Engineer: The target is a cyclic nucleotide-binding domain protein from Leptospira: MPTILDFVHSVFTRVYPKDSFIFKEGEESDGNMYFLFQGHLMVSKNRPEEGDKSIKEVFPGEFFGEIALISGRARAMSVQVLSPSAKVGVLNKGVFEKLEKTSPQFLLLLLKNTFEKLNRAEMKLESLYAEIHKKEEESKTAAGPITENQAVIPENAEVIDSGTFHETPAEATGNKE

The starting minibinder is: MRSTAELWEEVVEALASVSRSPEALREALREALEIVSEALETGDFEEFKRRMFYLIERWRKKQ

Structure prediction before any mutation:
């Protein structure tokens, strides 16, 4: 049985430059998920009142864009290149289905990756709570009044896929209006 | 209350009890993926932990 790494190296790859988007929030999934070979990505969601509250990262060896395939929903998050470039493997829905049937290790790795993302989000929430509590204690020591400020990571699990890269303008953007 | 990292360790341990057939393992992994994916979308850690705990206990009973 081939290793996950052998398999991923056999898929179609693309190289994205800094600041480009692999897909954007609001775009309908076209069935792709992705694997990061090299680089560093930011996962973000724009919220009108708060800007980008939920920032998640993708590191080499991790899958991304899988949530839309698992959930069947549109991309709720944007994925943007932070590094000078990113080398990305593209796994279409047919490839995902084949891996699902032939590689339990793929599913386990995907689950592990997804758990790690959730754990990082939980740790960030805990860190923000600790920061708020620390500021409240400092204000008490300074004898100043306290205004409660609480940071929450809402709806940070949604990811939107699009063919923004290499898309024909009418077809890719037409799905998102 | 259990952390997400503690639940991961329990998931791995409980999956060993289910992994006796490829089909059973595949279905267990998909069940877990759905719960985690929904949590990533909603950010509702309490609901995630409740659903995951129930799933782990169900897997353990299949021994």

Analyst: All complexes here are modelled, and all binding outcomes are predicted from them rather than measured.

Engineer: The first binder mutant has p.Thr4Ile, p.Ala24Lys and p.Ser37Val. On the target, Thr4 touches Phe115, Leu118 and Asn119 and hydrogen-bonds to Glu122, Ser37 touches Ile67 and Ile70, and Ala24 has no steady partner. Does binding improve or worsen?

Analyst: It is predicted to improve, making this the parent. Ile4 and Val37 keep those neighbours, though the Glu122 hydrogen bonds go, and Lys24 stays free. Nonpolar side chains plausibly suit these greasy patches, but the pose also shifts, bringing binder Arg26 onto target Lys101 and Pro104, so credit is unclear.

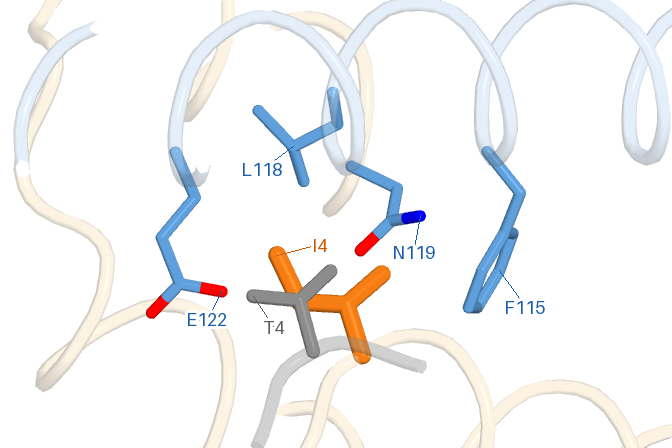
Position 4 in p.Thr4Ile near target Phe115, Leu118, Asn119 and Glu122, with the old side chain gray, the new orange and target residues blue. The close-ups each come from a single predicted structure, whose polar contacts are dashed; the text follows the consensus of the predictions, so the two can differ.

Engineer: Binder Leu29 lies against target Pro104, Leu107 and Leu108, and Val37 against Ile67 and Ile70. Is binding impaired by p.Leu29Arg with p.Val37Leu?

Analyst: Yes, severely, in the prediction. No reliable complex emerges. Arginine may put a charge in a nonpolar patch, though Leu37 could also crowd its site.

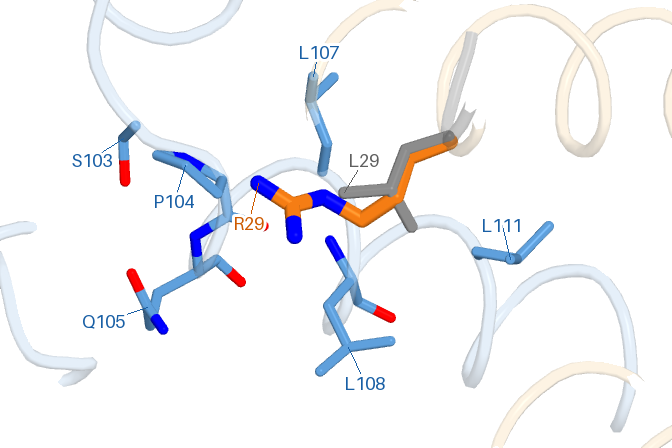
p.Leu29Arg overlaid on the parent's pose, near target Pro104, Leu107 and Leu108.

Engineer: Leu7 grazes target Phe115, Leu25 touches Pro104, and Leu40 meets Ile67, Thr114, Lys117 and Leu118. Would you keep or drop p.Leu7Asp, p.Leu25Thr and p.Leu40Ala together?

Analyst: Drop them; predicted binding suffers greatly, with no dependable pose. Removing three leucines probably costs nonpolar contact and may destabilize the binder.

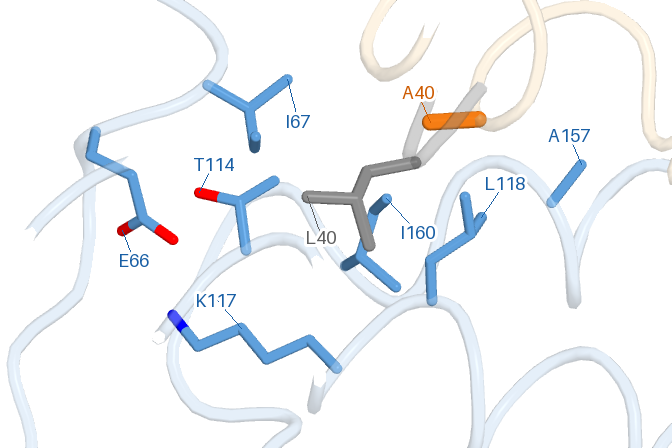
p.Leu40Ala near target Ile67, Thr114, Lys117 and Leu118.

Engineer: Ile4 covers target Phe115, Leu118, Asn119 and Glu122, Leu25 touches Pro104, and Arg30 salt-bridges Glu100. Are p.Ile4Glu, p.Leu25Val and p.Arg30Asn tolerated?

Analyst: No, much predicted affinity is lost. Glu4 leaves Phe115 and Leu118 and sits near the like-charged Glu122. Val25 hardly reaches Pro104, and Asn30 cannot form the salt bridge. Each could contribute.

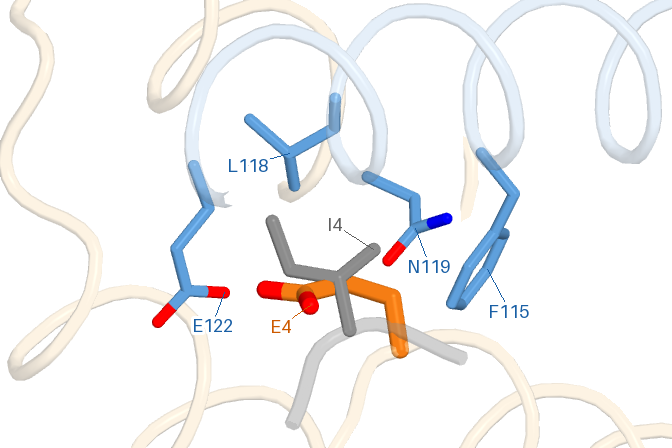
p.Ile4Glu near target Phe115, Leu118, Asn119 and Glu122.

Engineer: Met1 has no steady partner, and Ala5 just brushes target Asn119. Would p.Met1Ser with p.Ala5Met be preferred over the parent?

Analyst: Yes, it is expected to bind better and becomes the parent. Ser1 stays free, while Met5 reaches target Phe115, Glu116 and Asn119. The longer, flexible side chain probably covers surface that alanine leaves open.

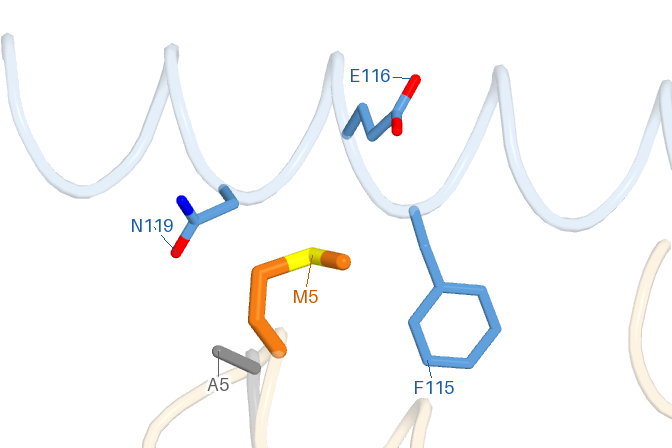
p.Ala5Met near target Phe115, Glu116 and Asn119.

Engineer: Leu33 touches target Ile70, Leu110 and Leu111. Leu40 meets Thr114, Lys117 and Leu118, with a backbone hydrogen bond to Lys56. Glu41 contacts Lys45, Ile67 and Ala76 and salt-bridges Arg73. What happens with p.Leu33Met, p.Leu40Ile and p.Glu41Leu?

Analyst: Modelled binding gets weaker. Met33 adds Thr114, but Ile40 trades Lys56 and Lys117 for Ile67, and Leu41 retains only Ile67. The lost polar links may outweigh the added packing.

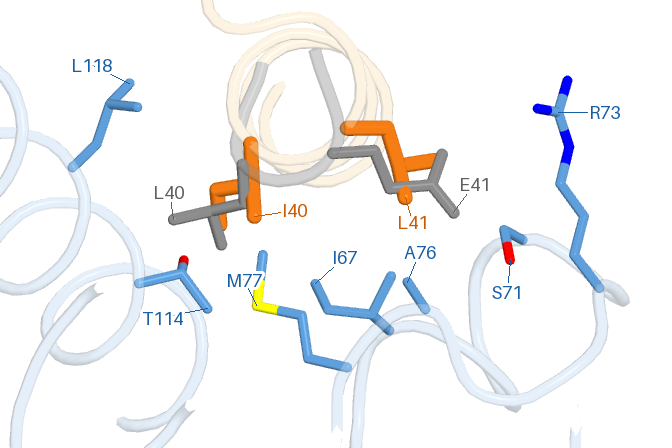
p.Leu40Ile and p.Glu41Leu near target Ile67, Arg73, Ala76 and Leu118.

Engineer: Ser17 has no steady partner, and Leu40 has the contacts just described. Do p.Ser17Ala and p.Leu40Tyr improve or worsen binding?

Analyst: They improve predicted binding, and this is now the parent. Tyr40 keeps the backbone bond and lies against target Lys56, Ile67, Met77, Lys117 and Leu118. Its ring seems to fill a broad site lined by nonpolar groups and lysine stems. Ala17 remains out of contact but could help the helix.

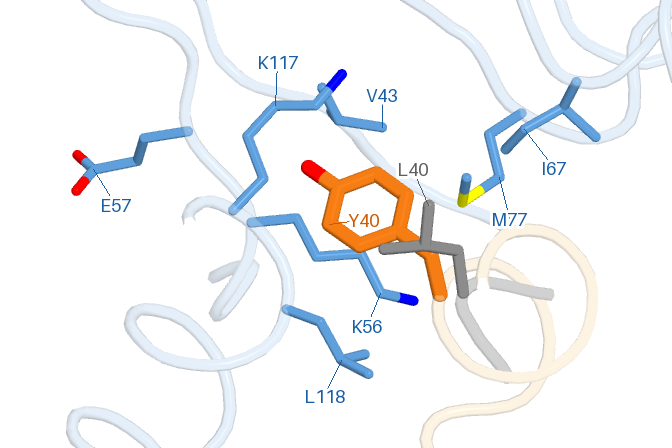
p.Leu40Tyr near target Lys56, Ile67, Met77, Lys117 and Leu118.

Engineer: Tyr40 occupies that site, and Leu25 rests on target Pro104. Is binding impaired by p.Leu25Phe with p.Tyr40Arg?

Analyst: Yes, the predicted loss is large. Phe25 still touches Pro104. Arg40 gains a salt bridge to target Glu66 but loses Lys56 and Met77 and approaches the positive Lys117. Repulsion and lost ring packing may outweigh the bridge.

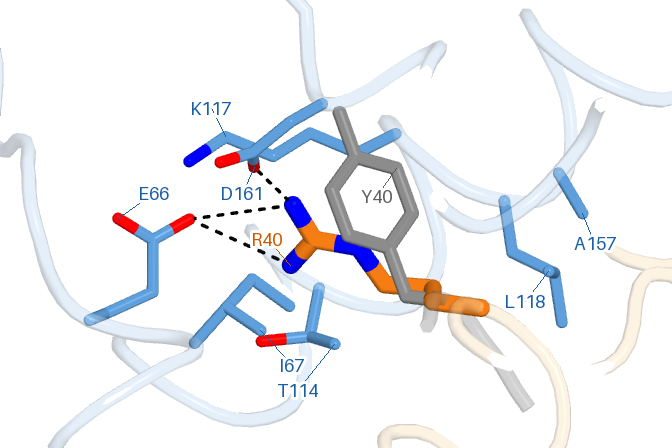
p.Tyr40Arg near target Glu66, Ile67, Lys117 and Leu118.

Engineer: Leu7 only skims target Phe115, and Leu25 sits on Pro104. Keep or drop p.Leu7Val with p.Leu25Phe?

Analyst: Either way; predicted binding hardly shifts, so the parent stays. Val7 settles against Phe115 and Phe25 keeps Pro104, while binder Trp8 loses target Leu108. Since Phe25 is tolerated here, Arg40 is the likelier cause of the previous loss.

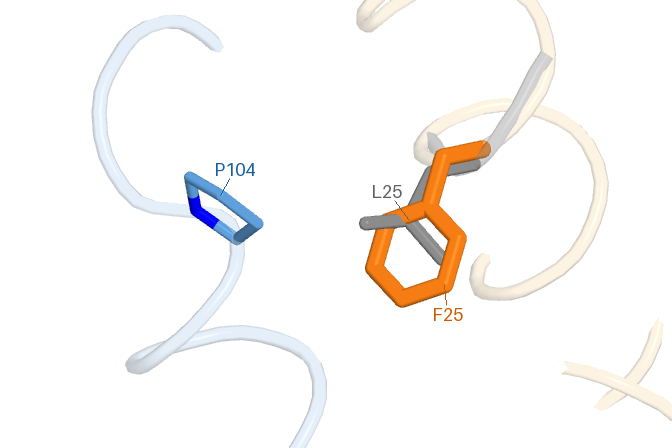
p.Leu25Phe beside target Pro104.

Engineer: Trp8 spans target Leu108, Leu111, Lys112 and Phe115, and Tyr40 reaches from Lys56 to Leu118. Are p.Trp8Tyr and p.Tyr40Leu tolerated?

Analyst: No, computed affinity falls. Tyr8 misses Leu108, and Leu40 regains Thr114 but gives up packing with Lys56, Ile67 and Met77. Both sites seem to favor the larger side chain.

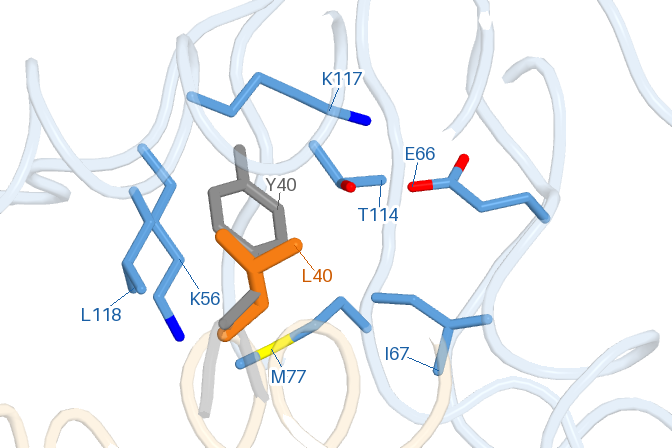
p.Tyr40Leu near target Lys56, Ile67, Met77 and Thr114.

Engineer: Ile4 contacts target Phe115, Leu118, Asn119 and Glu122, while Leu15 grazes Leu108. Would p.Ile4Val with p.Leu15Met be preferred?

Analyst: No; neither design is predicted to bind better, so the parent stands. Val4 loses only Glu122, and Met15 brushes Leu111. Valine apparently preserves the nonpolar contact that matters.

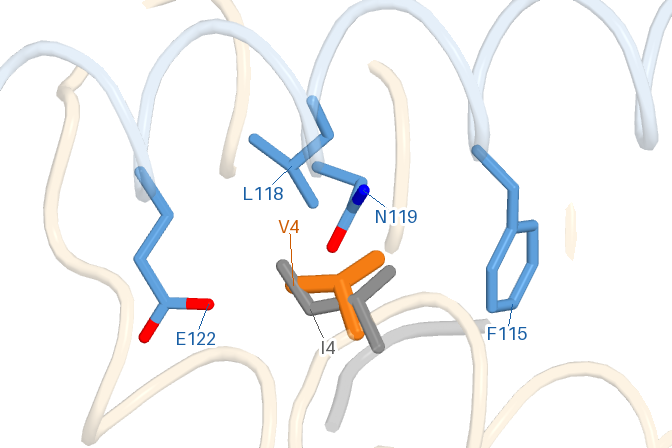
p.Ile4Val near target Phe115, Leu118, Asn119 and Glu122.

Engineer: Ile4 and Trp8 both lean on target Phe115, with Leu118 and Leu111 among their respective neighbours. What happens with p.Ile4Thr and p.Trp8Val?

Analyst: Predicted binding gets much weaker. Thr4 restores a hydrogen bond to Glu122 but loses Leu118, and Val8 reaches only Phe115. Binder Met5 also leaves Phe115 and Glu116. The first helix probably loses much of its nonpolar grip.

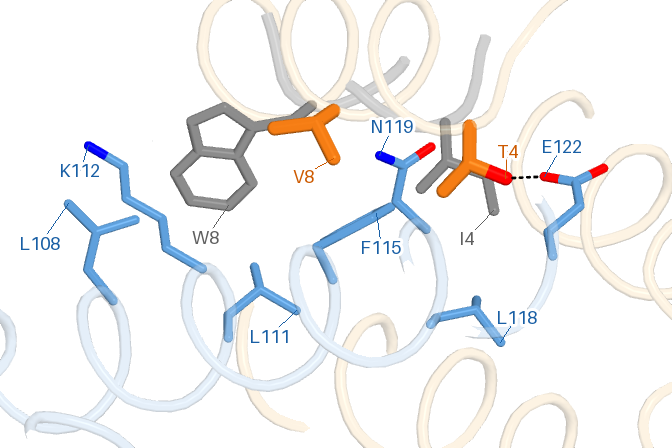
p.Ile4Thr and p.Trp8Val near target Leu111, Phe115, Leu118 and Glu122.

Engineer: Leu7 grazes target Phe115. Arg30 binds Glu100 and the Ile70 backbone. Phe45 covers Ile55, Leu118, Ala121, Glu122 and Leu125. Do p.Leu7Phe, p.Arg30Ala and p.Phe45His improve or worsen binding?

Analyst: They worsen it sharply in the model. Phe7 adds little, Ala30 loses both polar links, and His45 misses Ile55 and Leu125. The smaller, more polar ring probably suits that greasy patch poorly, though the effects cannot be separated.

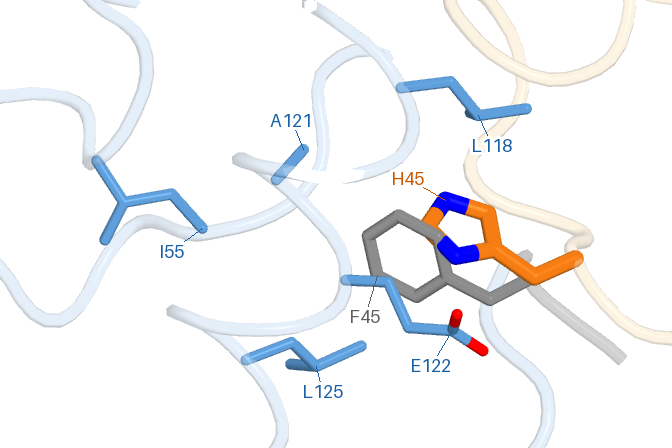
p.Phe45His near target Ile55, Leu118, Ala121 and Leu125.

Engineer: Leu33 nestles among target Ile70, Leu107, Leu110 and Leu111, and Glu34 skims Ile70. Is binding impaired by p.Leu33Phe with p.Glu34Ile?

Analyst: Yes, heavily, by prediction. Phe33 swaps Leu107 for Glu66, Ile34 has no steady partner, and binder Leu29 loses target Pro104. The ring may fit poorly, but these modest contact changes do not explain so large a loss.

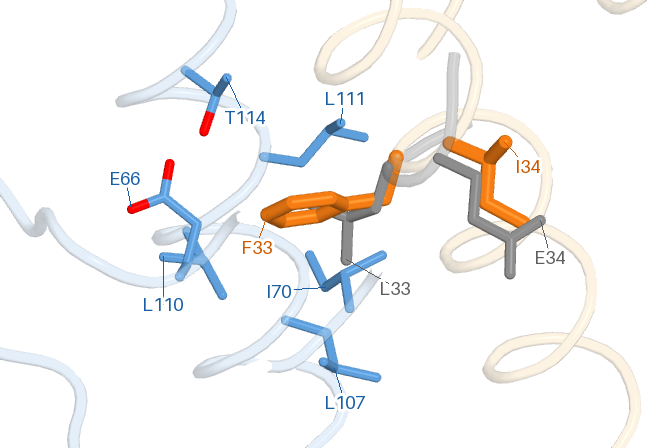
p.Leu33Phe and p.Glu34Ile near target Glu66, Ile70, Leu107 and Leu111.

Engineer: Leu29 lies on the target's Pro104, Leu107 and Leu108, and Phe45 on the patch around Leu118 and Leu125. Keep or drop p.Leu29Glu with p.Phe45Leu?

Analyst: Drop it; expected binding suffers badly, and no convincing pose appears. Both charges tried at position 29 accompany this result, suggesting it needs a nonpolar residue, although neither is tested alone.

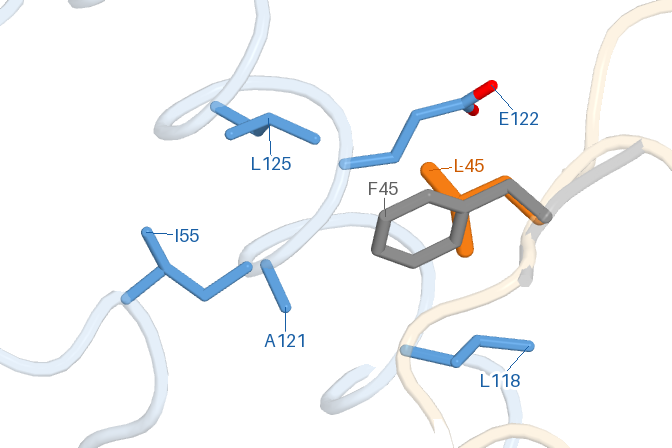
p.Phe45Leu overlaid on the parent's pose, near target Ile55, Leu118 and Leu125.

Engineer: Met5 touches target Phe115, Glu116 and Asn119, Glu34 brushes Ile70, and Tyr40 fills the site by Met77. Are p.Met5Pro, p.Glu34Pro and p.Tyr40Leu tolerated?

Analyst: No, predicted affinity drops. Pro5 keeps only Asn119, Pro34 has no steady contact, and Leu40 lacks the packing with Lys56, Met77 and Lys117. Prolines may also distort the helices.

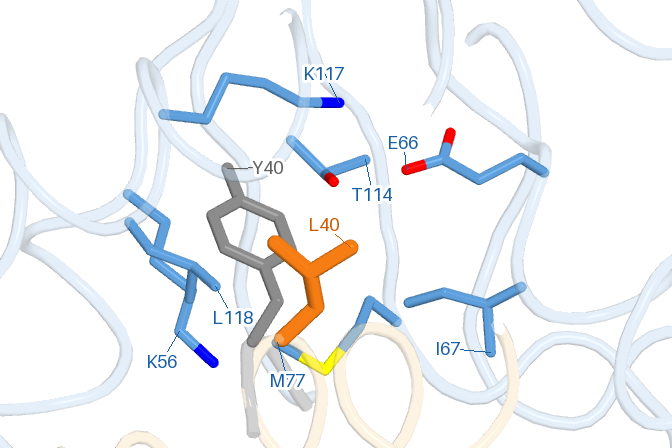
p.Tyr40Leu near target Lys56, Ile67, Met77 and Lys117.

Engineer: Arg26 hydrogen-bonds to the target's Lys101 backbone, Arg30 binds Glu100 and Ile70, and Phe48 touches Phe115 and Leu118. Would p.Arg26Ala, p.Arg30Ile and p.Phe48Tyr be preferred?

Analyst: No, the parent is predicted to bind better. Ala26 loses Lys101, Ile30 merely rests against Glu100 and Leu107, and Tyr48 loses Phe115. Nonpolar contact may be a poor substitute for the arginines' bonds.

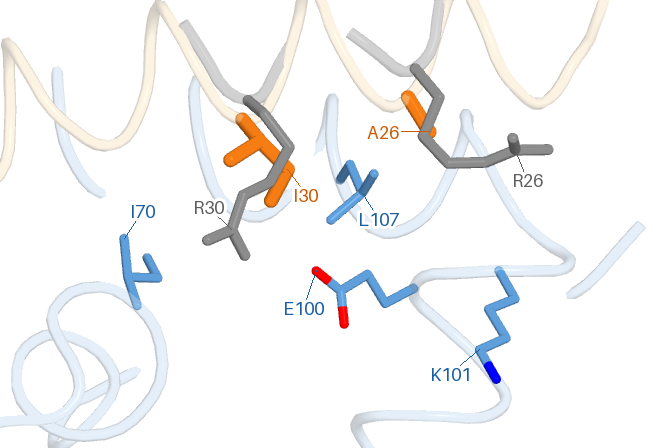
p.Arg30Ile and p.Arg26Ala near target Ile70, Glu100, Lys101 and Leu107.

Engineer: Which design is best overall?

Analyst: The parent carrying p.Met1Ser, p.Thr4Ile, p.Ala5Met, p.Ser17Ala, p.Ala24Lys, p.Ser37Val and p.Leu40Tyr, predicted to bind far better than the start: SRSIMELWEEVVEALAAVSRSPEKLREALREALEIVVEAYETGDFEEFKRRMFYLIERWRKKQ

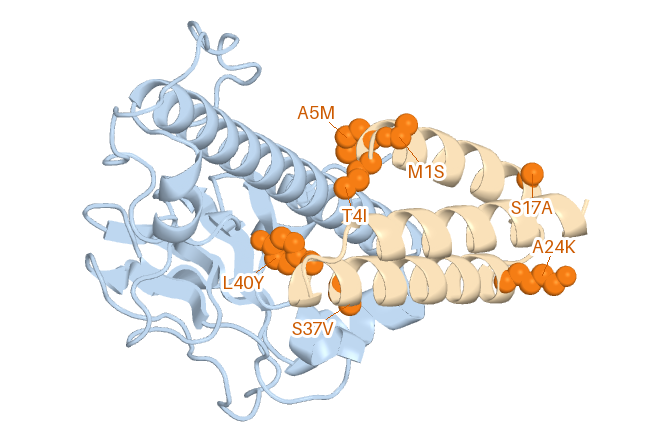
The whole final complex, target pale blue and binder pale orange, with side chains that differ from the start as orange spheres.

Engineer: What does this target want from a binder?

Analyst: The predictions favor nonpolar coverage of the target's helical surface from Leu107 to Leu125, plus Ile67 and Ile70. On the binder, that means isoleucine or valine at 4, methionine at 5, tryptophan at 8, leucine at 29 and 33, valine at 36 and 37, tyrosine at 40, and phenylalanine at 45 and 48. They also favor keeping binder Arg26, Arg30 and Glu41 paired with target Lys101, Glu100 and Arg73, respectively.

They disfavor charges at binder positions 4, 29 and 40, smaller residues at 8, 40 and 45, phenylalanine at 33, and helix prolines. Every mutant combines mutations, so these single-position preferences remain inferences.